# A helical minibinder against TonB

This site on the energy transducer TonB, from Micrococcaceae, poses a problem of mixed chemistry. A helical stretch presents aliphatic and aromatic side chains among charged ones, while nearby strands and a loop are polar and largely basic. A binder must cover the nonpolar surface without stranding the polar groups beside it.

Target sequence: MTTLTTAAEQAPERTPALTVTAVPATLPPLDSAAGSILGLASRESRSQQHPAWAPRQRPLDETTTTERAQAERRREEERHVRSLARIVALACVEAELGLRPARQLSAWLDLATYQKMIRRADLAQRIRATRTDGPAAAPKALGARACRLGPEAYEASATVQLPDRARAMALRIEKHRNGWKVTALELG

Starting binder: MTRFEEAQAEYRAVKAEFERVVRENPRVRLSEQAELVKAQLIGVLDMGDEILQDAEGWSPAQKEELAQVMEDNVGQTRETLAQFKRAVEEAKR

The predicted pose of the binder on its target:
């Protein structure tokens, strides 16, 4: 076994892009009953907190528990959207640099955004082919922010570090039937 | 048969293969890495469905404008499915 089982650069011609996409992508469980339900199974630790035996039992305890559960789901959702924003921004820059097959972007983008990015990546790679002989240096994802616009939409931003500059990206991320997808993207 | 129609037929076959693999392996525990591959495959399949939905009702000539996109989607789906199938086999030991 080589020490190179590693790395985003393994076997770039075949499946290395999938290894590079090992970063958390969208995690929408497709129609898997086990996936969507099992994430909510663990409630034992929350039941340890029981002042709920207070004399007059009121729906307030049930309401408070529901509000906490909703808040927790929203926080998890926001973390997922931020992770998606980071992954997509990095993947788009990698595609422009020729380090990732651009068709892999279809995992996270809607059709219109995907077509836009395919054209951008193709153009960028053609320009680079005329100017440099060496492989491009790998970019790095920095941070991402997400702002909830409604129950099914976020506006997000992400920053990707290149050797000579950082690029900012703006993303619109919306809930689709099978999970969250990027529906608009602007590269800085 | 047009390029788009050939790609559409291939897409449906690959999608059906994915569905069979999932159905035939209901108790396989996937690693975190393999779950990411599965999620990517689901996303690529969703794109394929979107292409077919957008082309619904189009003439054959209009559909051919999407032939390359559909072919690329099929190719990506096959590559990701192959990785997923390997991960399922590895999870069985």

All structures and binding effects here are computed, not measured.

## The middle of helix 2

Given Gly43Phe, the mutant is expected to fall far short of the starting design in binding the target. Binder Gly43 makes a backbone hydrogen bond to target Lys181, whereas the mutant has no reliable placement. A phenyl ring probably cannot fit where the backbone comes so close.

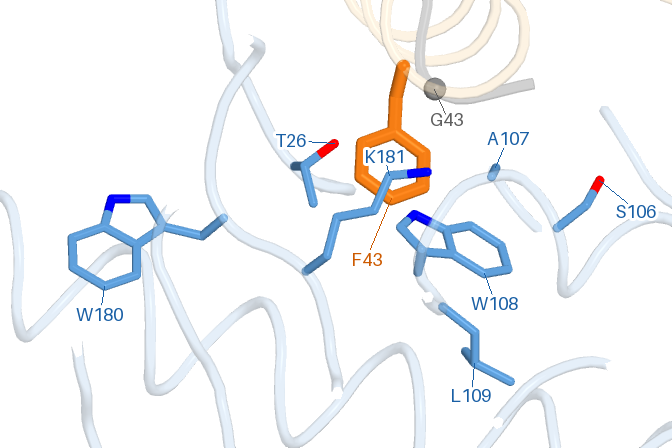
Gly43Phe laid onto the earlier pose, with the old residue gray, the new one orange and target residues, including Trp108 and Lys181, blue. Here and below, any dashes link polar atoms that lie close in one sampled model; some don't hold up in repeat predictions, and the text doesn't count them.

My read on Ile42Lys is a probable large loss in affinity. Binder Ile42 has no consistent target contact in the starting design, and the mutant's binding mode is uncertain, so contacts do not explain the result.

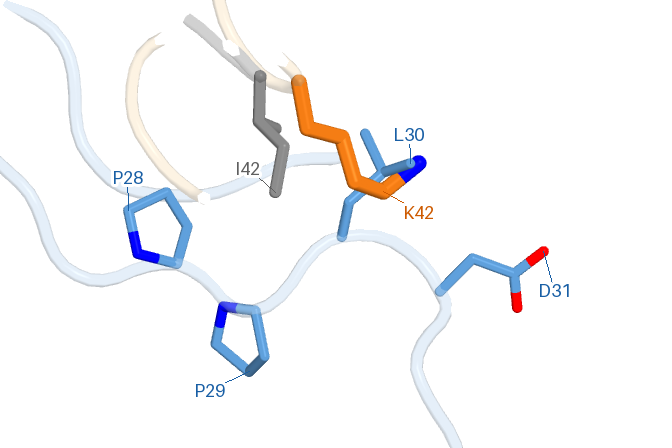
Ile42Lys laid onto the earlier pose, near target Pro28, Pro29, Leu30 and Asp31.

## Helix 3 and the target's basic patch

With Asn73Thr, predicted binding goes up. On binder helix 3, Asn73 only grazes target Ser106, and threonine has no regular partner. The binder shifts: its Asp46 gains a hydrogen bond to target His176, while its Asp54 and Gln76 lose their packing against target Leu111 and Arg103, respectively. The benefit may therefore be indirect. This mutant becomes the best design so far.

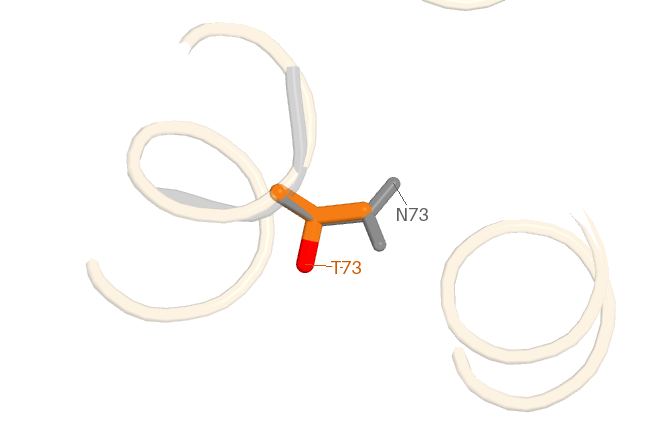
Asn73Thr, with the old binder laid onto the new pose and no target residue close enough to draw.

Once Asp46Ser is made, the modelled interaction is severely undermined. Asp46, on binder helix 2, hydrogen-bonds to target His176 and Asn178 and lies against target Lys181, forming a salt bridge. In the shifted pose, serine merely brushes that lysine. Short and neutral, it seems unable to sustain the network.

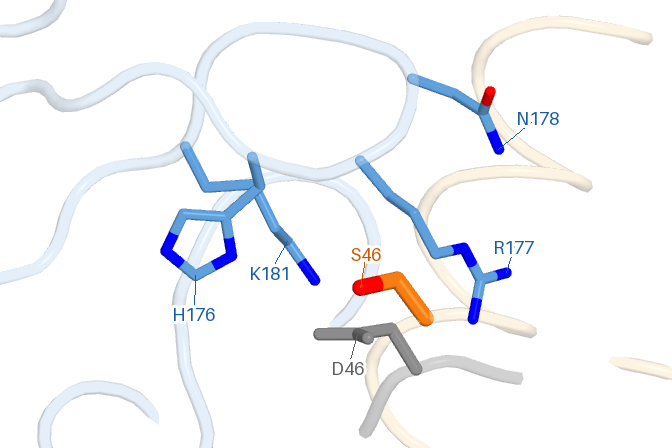
Asp46Ser beside target His176, Arg177, Asn178 and Lys181.

Given Asp46Leu, binding is expected to fall far below that of the best design so far. Leucine is roughly aspartate's shape but can form neither its hydrogen bonds nor its salt bridge, and no convincing complex emerges. Together with serine, this points to the carboxylate as the feature that matters.

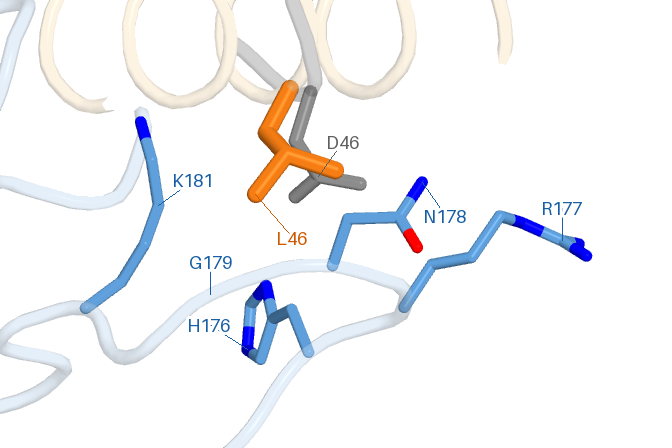
Asp46Leu beside target His176, Asn178 and Lys181.

## Outward along helix 2

I read Gln33Glu as a probable loss in affinity. Neither side chain holds a target contact. The pose moves, bringing binder Val69 against target Gln115 and binder Gln76 against target Arg103, but these additions leave the loss unexplained.

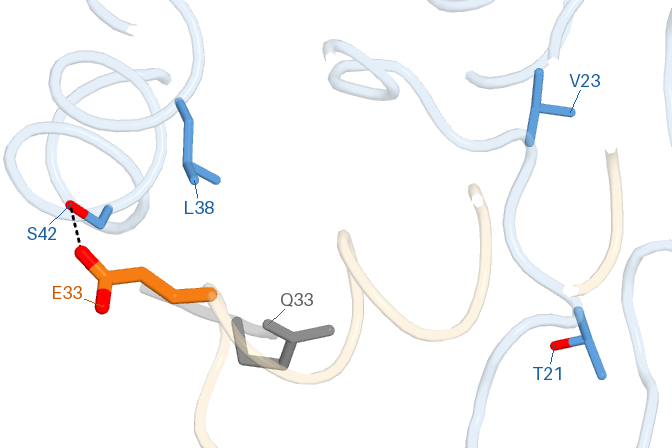
Gln33Glu near target Thr21, Val23, Leu38 and Ser42.

With Glu50Phe, predicted binding goes down sharply. Binder Glu50 sits near the like charge of target Asp110, which might look worth removing. Yet it also packs against target Asp110 and Leu111 and hydrogen-bonds to the latter's backbone. The mutant cannot be placed reliably, perhaps because the ring forfeits that bond while adding bulk.

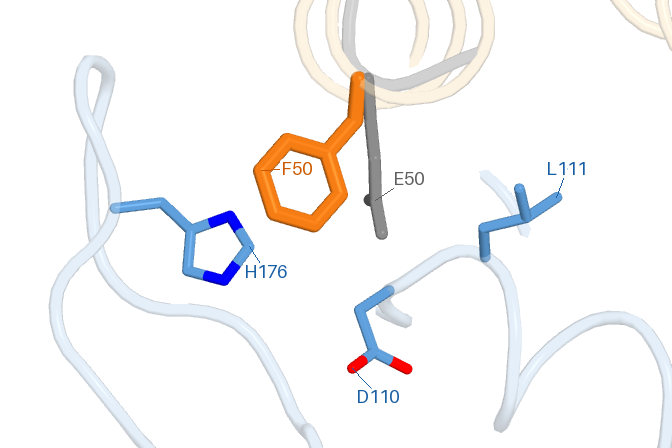
Glu50Phe laid onto the earlier pose, near target Asp110, Leu111 and His176.

## The helix 3 flank

Once Glu79Gln is made, the interaction is predicted to be much weaker. Binder Glu79 forms a salt bridge with target Arg103 in the starting design but has no persistent contact in the best design so far, and the mutant's pose is unresolved. The negative charge may still help, though the contacts do not establish this.

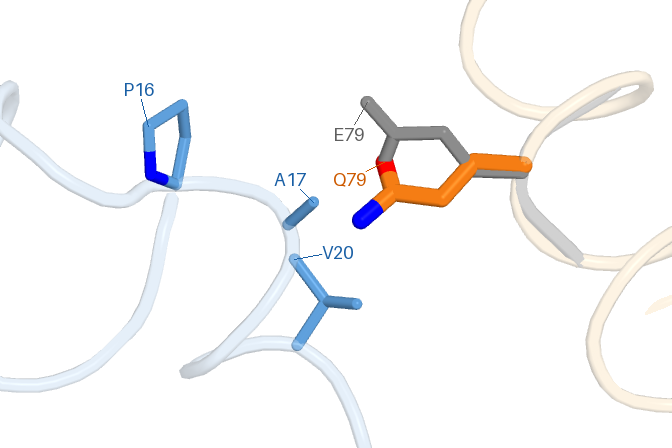
Glu79Gln laid onto the earlier pose, near target Pro16, Ala17 and Val20.

Given Gln76Trp, the mutant is expected to bind less well than the best design so far. Binder Gln76 rests against target Gln104, and tryptophan, in an altered pose, reaches target Arg103 as well. Wider contact is no gain here, possibly because a bulky indole suits these polar neighbours less than an amide does.

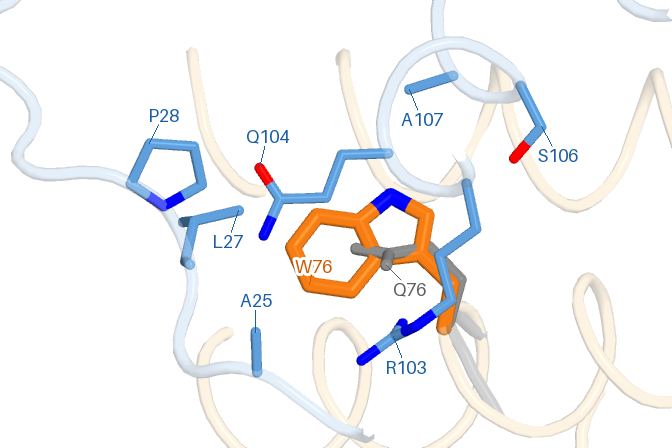
Gln76Trp near target Arg103 and Gln104, with the old binder laid onto the new pose.

## Around target Leu111 and Arg177

My read on Met47Ser is a probable steep drop in affinity. Met47, on binder helix 2, nestles among target Ser106, Asp110, Leu111 and Tyr114. Serine gives no well-defined complex and presumably leaves much of that surface uncovered.

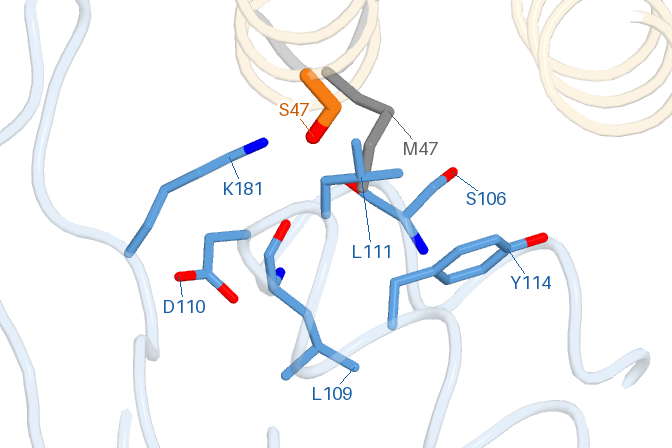
Met47Ser laid onto the earlier pose, among target Ser106, Asp110, Leu111 and Tyr114.

With Met47Tyr, computed binding also goes far down. No dependable pose replaces methionine's contacts. Since both a small polar residue and a large aromatic one fare badly, the site appears to favor a flexible, nonpolar chain that can follow its shape.

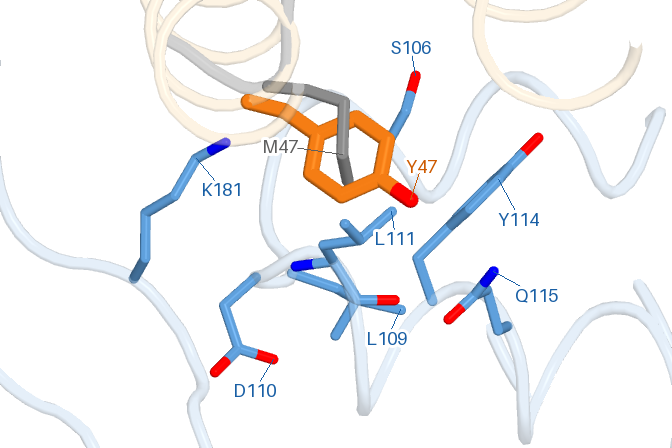
Met47Tyr laid onto the earlier pose, among target Ser106, Leu111, Tyr114 and Gln115.

Once Asp54Lys is made, the modelled interaction is greatly strengthened. Asp54, further along binder helix 2, hardly reaches target Leu111, whereas lysine packs against it as the pose adjusts. Lysine's methylene chain is plausibly a better neighbour for leucine than a short carboxylate, and the reversed charge may also ease repulsion from target Asp110. The substitution joins Asn73Thr in the best design so far.

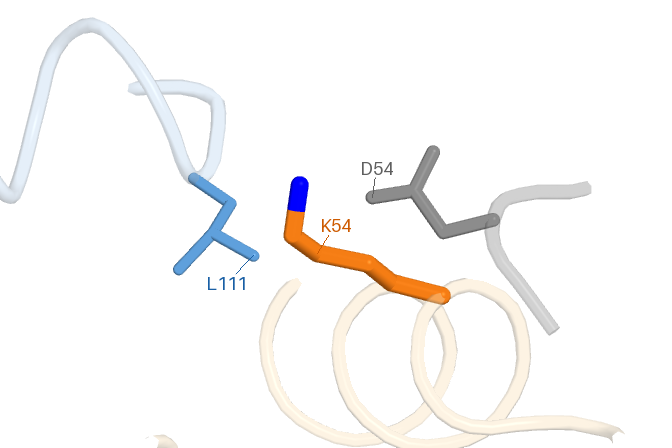
Asp54Lys beside target Leu111.

Given Gln53Asp, the mutant is expected to surpass that design in binding the target. Binder Gln53 has no lasting target contact, but aspartate forms a salt bridge with target Arg177 as the binder repositions. Pairing with this loop charge is the likely source of the gain. Gln53Asp is carried forward with Asp54Lys and Asn73Thr.

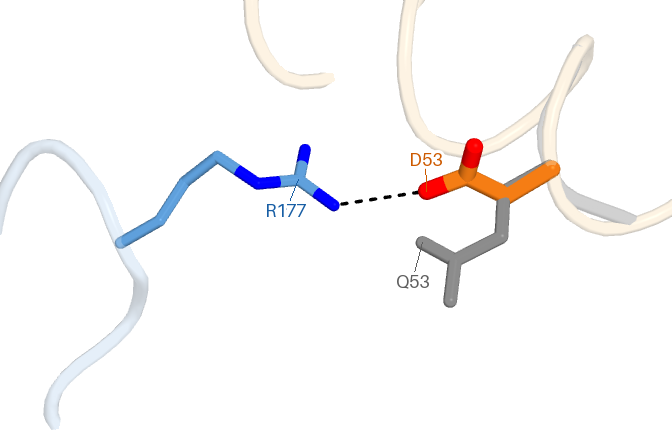
Gln53Asp beside target Arg177, with the old binder laid onto the new pose.

## Facing target Ala107 and Trp108

I read Gln40His as probably making no real difference to affinity. In the best design so far, Gln40 on helix 2 lies against target Ala107 and Trp108. Histidine keeps both contacts in a shifted pose, adds target Leu30 and Gln104, and hydrogen-bonds to the latter's backbone. The extra contacts bring no evident benefit, and glutamine stays.

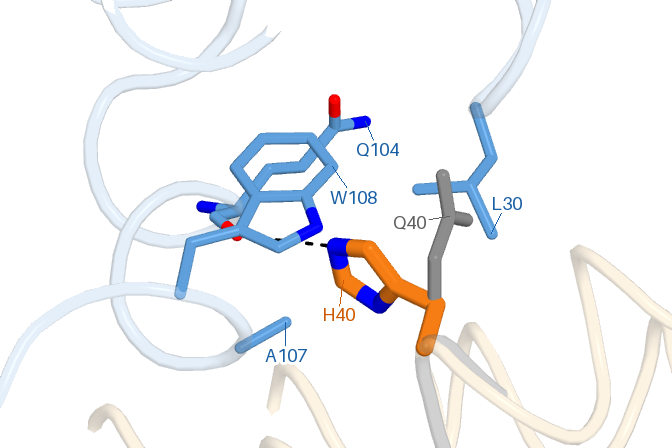
Gln40His near target Leu30, Gln104, Ala107 and Trp108, with the old binder laid onto the new pose.

With Gln40Leu, predicted binding falls steeply. Leucine also touches target Ala107 and Trp108, and adds target Leu27. However, the binder moves: its Asp46 loses the hydrogen bond to target His176 and the salt bridge to target Lys181, and its Gln76 loses contact with target Arg103. A purely nonpolar residue here may pull the helix away from its polar anchors, which glutamine and histidine do not.

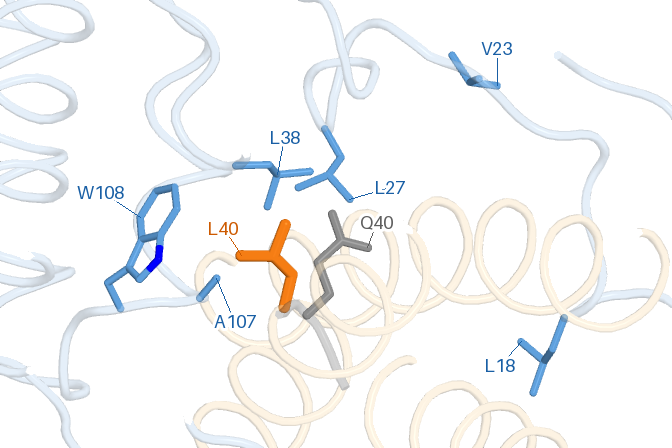
Gln40Leu near target Leu27, Ala107 and Trp108.

Once Gly43Val is made, the interaction is expected to be badly undermined. With glycine, the binder backbone hydrogen-bonds to target Lys181, while valine yields no trustworthy pose. Valine is much smaller than phenylalanine, so their shared outcome suggests very little room for a side chain.

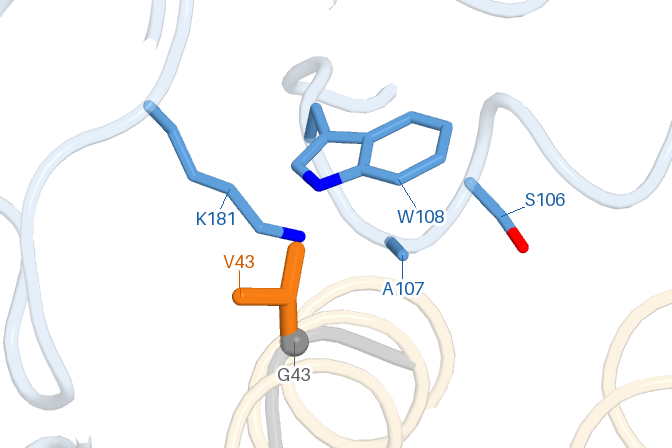
Gly43Val laid onto the earlier pose, near target Ser106, Ala107, Trp108 and Lys181.

## The whole interface

The best design overall is Gln53Asp/Asp54Lys/Asn73Thr. Its interface is modelled with confidence, and it is predicted to bind far better than the starting design.

Final binder: MTRFEEAQAEYRAVKAEFERVVRENPRVRLSEQAELVKAQLIGVLDMGDEILDKAEGWSPAQKEELAQVMEDTVGQTRETLAQFKRAVEEAKR

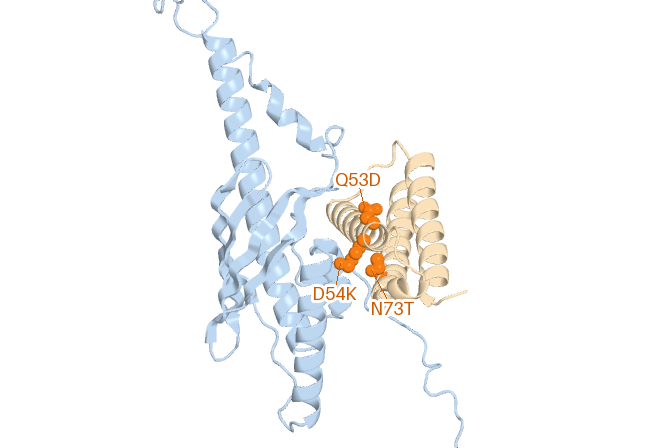
The final complex, with the target pale blue, the binder pale orange and the side chains of Gln53Asp/Asp54Lys/Asn73Thr as orange spheres.

The predictions favor an interface carried by binder helix 2. It needs glycine at 43 for close approach, aspartate at 46 for target His176, Asn178 and Lys181, methionine at 47 against target Leu111 and Tyr114, and glutamate at 50 for the backbone of target Leu111. Aspartate at binder position 53 extends the interface to target Arg177, and lysine at 54 adds cover over target Leu111. Binder position 40 accepts polar glutamine or histidine. On helix 3, the models prefer threonine at 73, with glutamine at 76 and glutamate at 79 facing target Arg103.

They disfavor bulk at binder position 43, loss of the carboxylates at 46, 50 or 79, serine or tyrosine at 47, leucine at 40 and tryptophan at 76. Glutamate at 33 and lysine at 42 are also best avoided, though the reasons are less clear.